# A minibinder for an Smr domain-containing protein

The target is an Smr domain-containing protein from Mageeibacillus indolicus.

Target sequence: MRIITVNIKQTLPTVSKAMLILQGELSSARRLGVQVIKIVHGYGSTGNGGGIKKATHAFLMAAVKNGRIKGWCAGENFSSGTIDGQKLLRIYPELKKDSDYGRQNDGVSIVVLR

Starting binder sequence: MEIKIEELSEEDKKKYEELVKKYGKKIVEVAVVPVDGENILFIFLDDPDDPFPAIIVTLPPDKEEED

Every structure here is computed, and the effect of each substitution is inferred from predictions rather than measured.

## The second strand and the loop that follows it

With Asp50Ser, Pro53Val and Ala54Asn together, predicted binding comes out far weaker than for the parent sequence, our best design at any given point. In the parent, these binder positions hydrogen-bond to the target's Ser27, rest against its Arg68 and make a backbone hydrogen bond to its Gln23, respectively. The variant cannot be placed reliably on the target, so we cannot single out a cause.

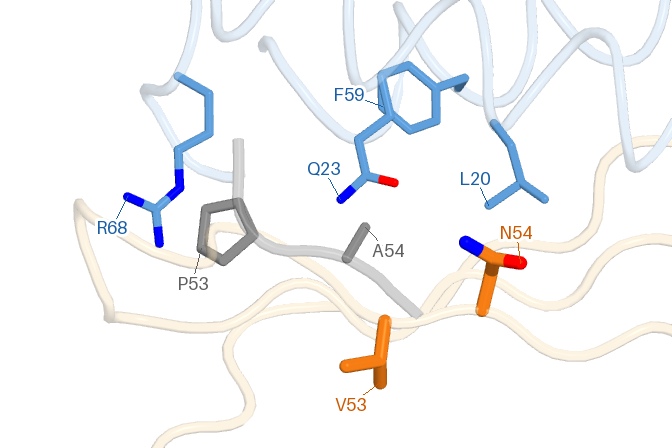
Ala54Asn and Pro53Val are overlaid on the parent's pose near target Leu20, Gln23, Phe59 and Arg68, with old side chains gray, new ones orange and target residues blue. These views use one predicted model apiece and draw its polar contacts as dashes; a bond that most other predictions lack is treated as absent in the text.

Ile40Leu likely makes the binder neither tighter nor looser. Isoleucine on this second strand touches the target's Val15 and Ser16, while leucine reaches only Ser16. The two are equally large and similarly greasy, which may explain the tolerance. We keep isoleucine.

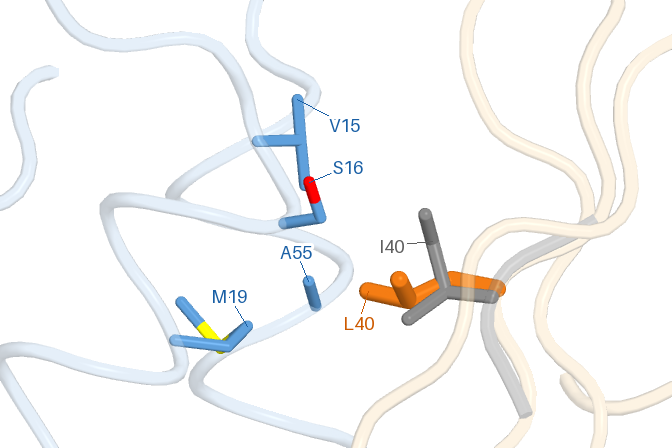
Ile40Leu is shown with target Val15, Ser16, Met19 and Ala55.

Phe44Trp, placed in the parent sequence, shifts predicted binding very favorably. Phenylalanine lies against the target's Phe59 and Ala62, and tryptophan extends that contact to Ala63. Small alanines leave room on a helix, so the larger ring plausibly buries more nonpolar surface. Meanwhile, a backbone hydrogen bond to target Arg68 passes from binder Leu45 to Asp50, which lets go of target Ser27. This variant becomes the parent.

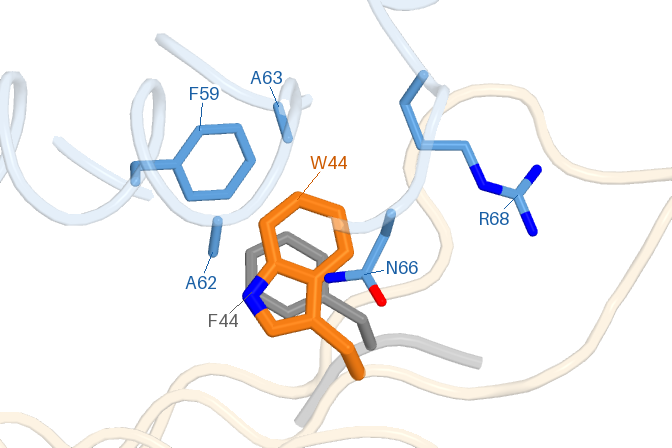
Phe44Trp is shown with target Phe59, Ala62, Ala63, Asn66 and Arg68.

## The loop and its neighboring strands

With Pro53Asp, computed binding comes out much weaker than for the parent sequence. Proline sits against the target's Arg68, and you might expect aspartate to form a salt bridge there. Instead it only grazes target Gln23, and binder Asp50 loses its bond to Arg68. Proline restricts the backbone, so it may be holding this loop in shape.

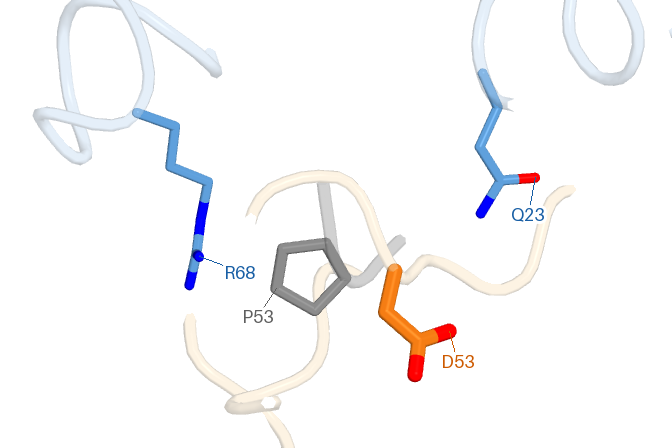
Pro53Asp is shown with target Gln23 and Arg68.

Val32Ile with Pro61Gly likely gives a binder about as tight as the parent. Neither position, one on the first strand and one in the tail, engages the target consistently before or after. The parent stays.

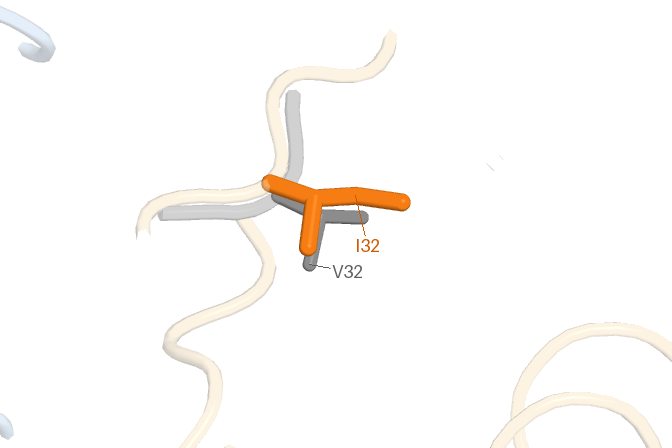
Val32Ile is shown with no target residue close enough to draw.

Met1Gln, Phe42Trp and Ile56Leu together shift predicted binding unfavorably. Binder residue 1 loses its faint touch on the target. Trp42 adds the target's Ala55 to its contacts with Met19 and Phe59, while Leu56 keeps target Met19 but trades Leu20 and Gln23 for Ser16. Hydrogen bonds from binder Pro34 and Thr58 also disappear. The strands may sit less well, though we cannot blame any one substitution.

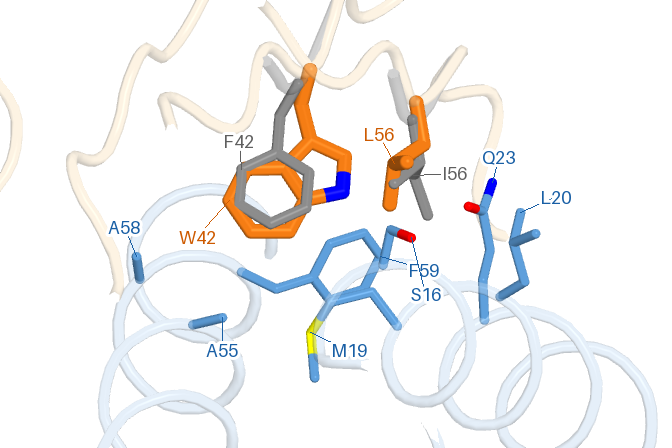
Phe42Trp and Ile56Leu are shown with target Ser16, Met19, Leu20, Gln23, Ala55 and Phe59.

With Phe52Asp, binding is predicted to be far weaker. This loop phenylalanine nestles among the target's Leu26, Ser27, Phe59, Arg68 and Ile69, and its backbone bonds to Gln23. Aspartate gives up all of that for a salt bridge to target Arg30. An exposed charge pair is probably poor compensation for a buried ring.

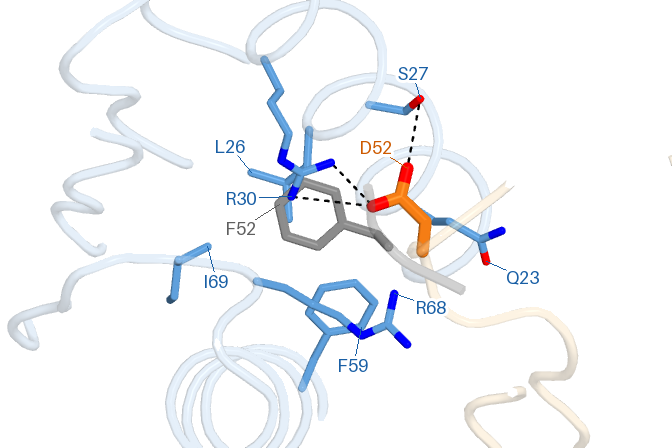
Phe52Asp is shown with target Gln23, Leu26, Ser27, Arg30, Phe59, Arg68 and Ile69.

## The first strand, the tail and the face toward target Phe59

Glu29Asp, Pro61Gly and Glu64Lys likely make a tighter binder than the parent sequence. Aspartate on the first strand preserves glutamate's salt bridge to the target's Lys65 and hydrogen bond to Asn66, and the two tail positions stay clear of the target. Binder Phe42 picks up target Ala58, but the contacts do not really explain the gain. We carry all three forward.

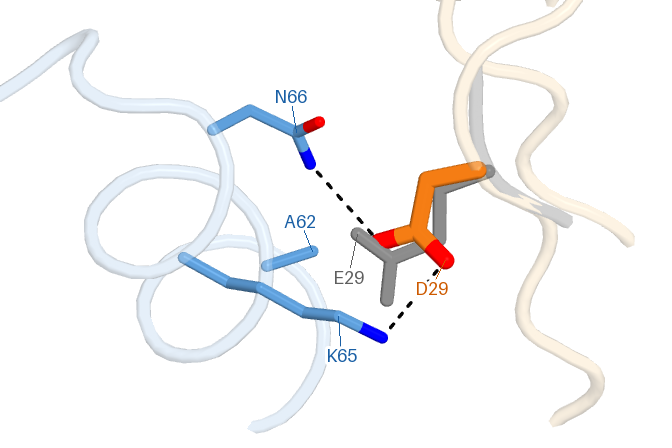
Glu29Asp is shown with target Ala62, Lys65 and Asn66.

Ala54Val leaves predicted binding where it was. On the third strand, valine retains the backbone bond to the target's Gln23 and adds side-chain contact with Gln23 and Phe59. Binder Phe42 slips off target Ala58, perhaps offsetting that addition. Alanine stays.

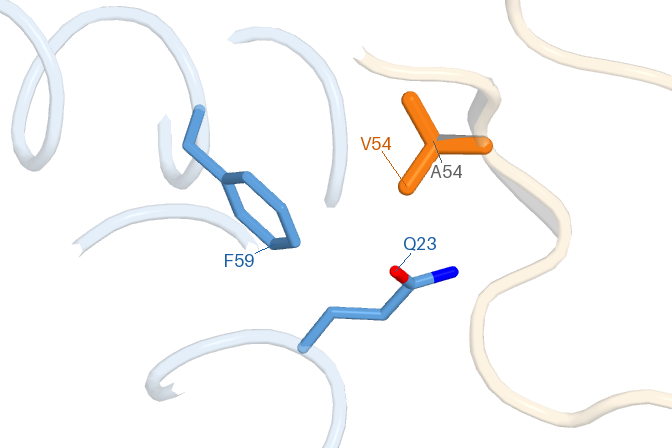
Ala54Val is shown with target Gln23 and Phe59.

With Pro53Asp in this newer parent sequence, computed binding comes out weaker. Again, proline's contact with the target's Arg68 gives way to a glancing touch on Gln23. Seeing this in two backgrounds strengthens the case for proline.

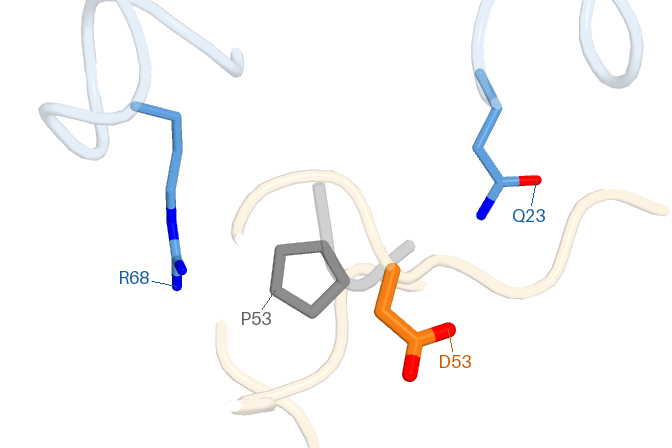
Pro53Asp is shown with target Gln23 and Arg68.

Phe42Glu with Ile55Val likely makes a looser binder. Phenylalanine spans the target's Met19, Ala58 and Phe59, whereas glutamate retains only Phe59. Binder position 55 has no lasting contact either way. A charge on this nonpolar patch is the natural suspect, though the substitutions are not separated.

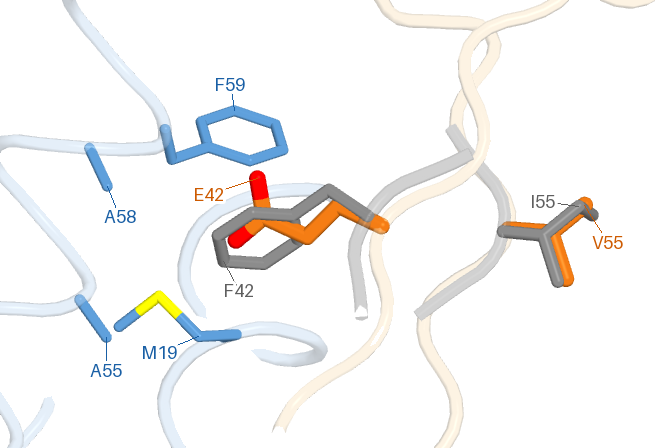
Phe42Glu and Ile55Val are shown with target Met19, Ala55, Ala58 and Phe59.

## The edges of the sheet

Ala31Gln has essentially no effect on predicted binding. Alanine on the first strand does not engage the target, while glutamine reaches its Ala62 and hydrogen-bonds to the backbone of its Ala58. That bond may merely replace one with water, and binder Phe42 loses contact with the same Ala58. The parent is unchanged.

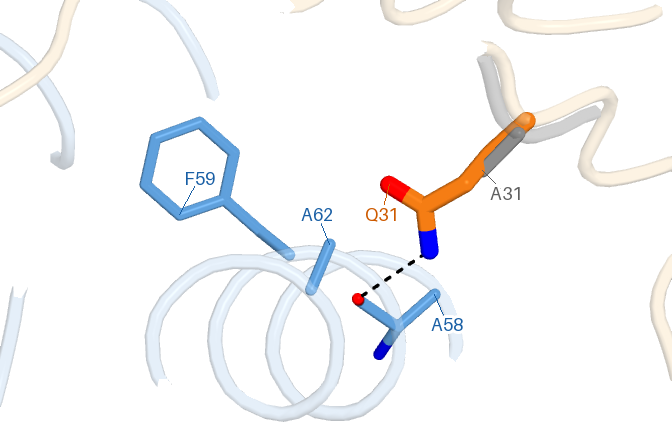
Ala31Gln is shown with target Ala58, Phe59 and Ala62.

With Leu45Tyr, modelled binding comes out weaker than for the parent sequence. Both side chains on the second strand only skim the target's Arg68, so the contacts leave this loss unexplained.

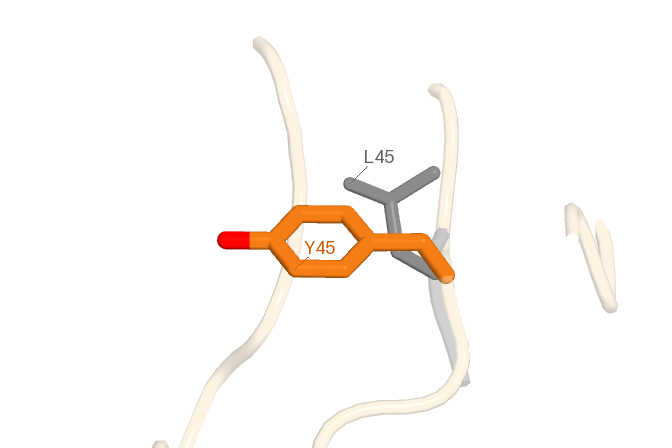
Leu45Tyr is shown with no target residue close enough to draw.

Asp47Tyr with Asp50Arg likely neither tightens nor loosens the binder. Loop position 47 still just brushes the target's Arg68, and position 50 keeps its backbone bond to that residue. A backbone bond needs no particular side chain, which may be why even a charge reversal is tolerated. We keep both aspartates.

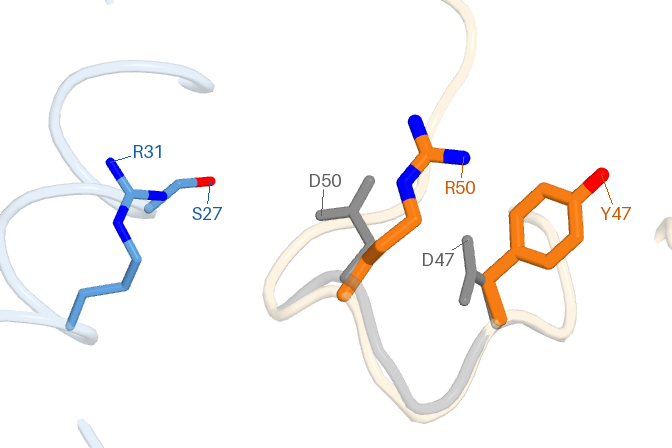
Asp50Arg and Asp47Tyr are shown with target Ser27 and Arg31.

Ala31Gln together with Thr58Ala shifts predicted binding favorably. Glutamine makes the same contacts as before, while binder position 58, on the third strand, gives up its hydrogen bond to the target's Ser16 and hardly touches it. Since Ala31Gln alone is neutral in the same parent, the gain points to Thr58Ala or to the combination, for reasons the contacts do not reveal. Both enter the parent sequence.

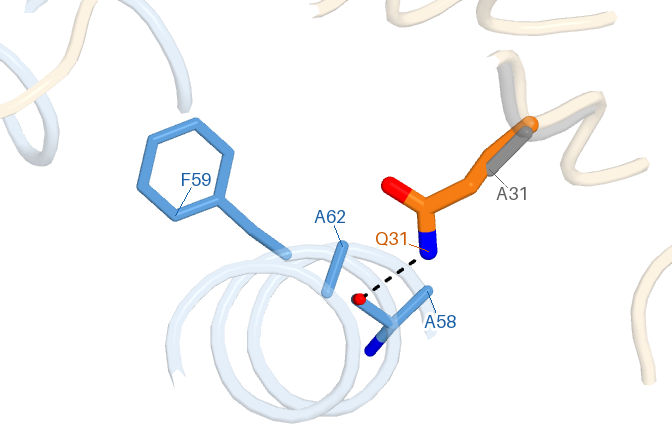
Ala31Gln is shown with target Ala58, Phe59 and Ala62.

With Ala54Val in this background, predicted binding comes out about equal to the parent's. Valine again keeps the backbone bond and leans on the target's Gln23 and Phe59. This time no other contact is lost, so the extra bulk seems simply to add little. We stay with alanine.

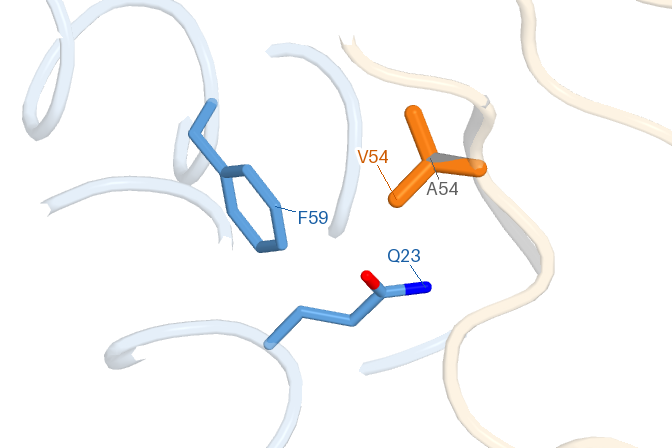
Ala54Val is shown with target Gln23 and Phe59.

## The face toward target Met61 and Lys65

Glu2Phe likely makes the binder tighter than the parent sequence. Glutamate near the amino terminus scarcely reaches the target's Ala58 and Met61, but phenylalanine settles against both, and binder Met1 joins it there and also touches target His57. Covering this largely nonpolar surface apparently outweighs a few lost contacts, including binder Gln31's hydrogen bond. The substitution is carried forward.

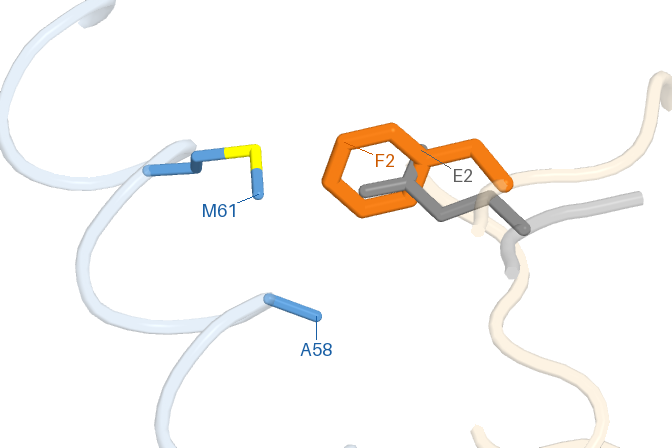
Glu2Phe is shown with target Ala58 and Met61.

Asp29Trp with Trp44Met shifts predicted binding very unfavorably. Trp29 lies against the target's Met61, Ala62 and Lys65, but forfeits the salt bridge and the hydrogen bond to Asn66. Met44 keeps only target Asn66, abandoning Phe59, Ala62 and Ala63, and binder Met1 comes away too. Either substitution could be costly, and we keep neither.

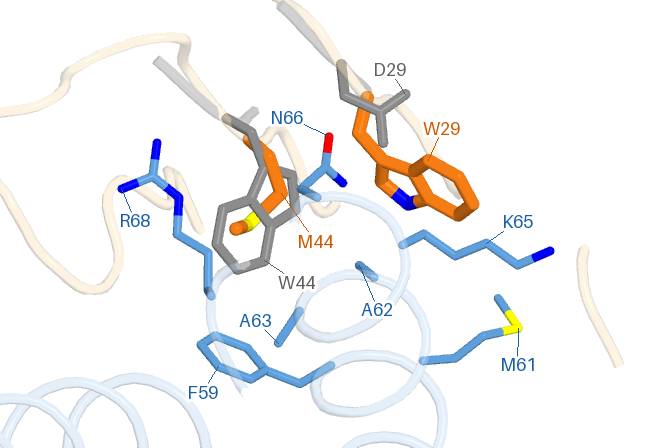
Asp29Trp and Trp44Met are shown with target Phe59, Met61, Ala62, Ala63, Lys65 and Asn66.

## The whole interface

The best design carries Glu2Phe, Glu29Asp, Ala31Gln, Phe44Trp, Thr58Ala, Pro61Gly and Glu64Lys. It has a confidently modelled interface and is predicted to bind far better than the starting design.

Final binder sequence: MFIKIEELSEEDKKKYEELVKKYGKKIVDVQVVPVDGENILFIWLDDPDDPFPAIIVALPGDKKEED

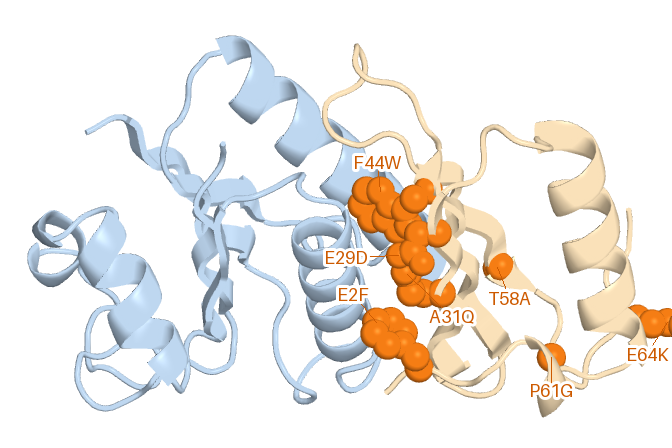
The final complex is shown with the target pale blue, the binder pale orange and the side chains that differ from the start as orange spheres.

So what does this target want? The predictions favor aromatic rings on the nonpolar faces of its helices: binder Trp44 over target Phe59, Ala62 and Ala63, Phe52 beside target Leu26 and Ile69, and Phe2 on target Ala58 and Met61. They also favor keeping binder Pro53 against target Arg68 and, on less direct evidence, Phe42 by target Met19 and an acid at binder position 29 facing target Lys65.

Modest aliphatic swaps are tolerated at binder positions 40 and 54. The predictions argue against aspartate at 52 or 53, tyrosine at 45 and probably a charge at 42. Above all, they discourage trading a well-packed ring for a salt bridge, or assuming that an added contact will improve binding.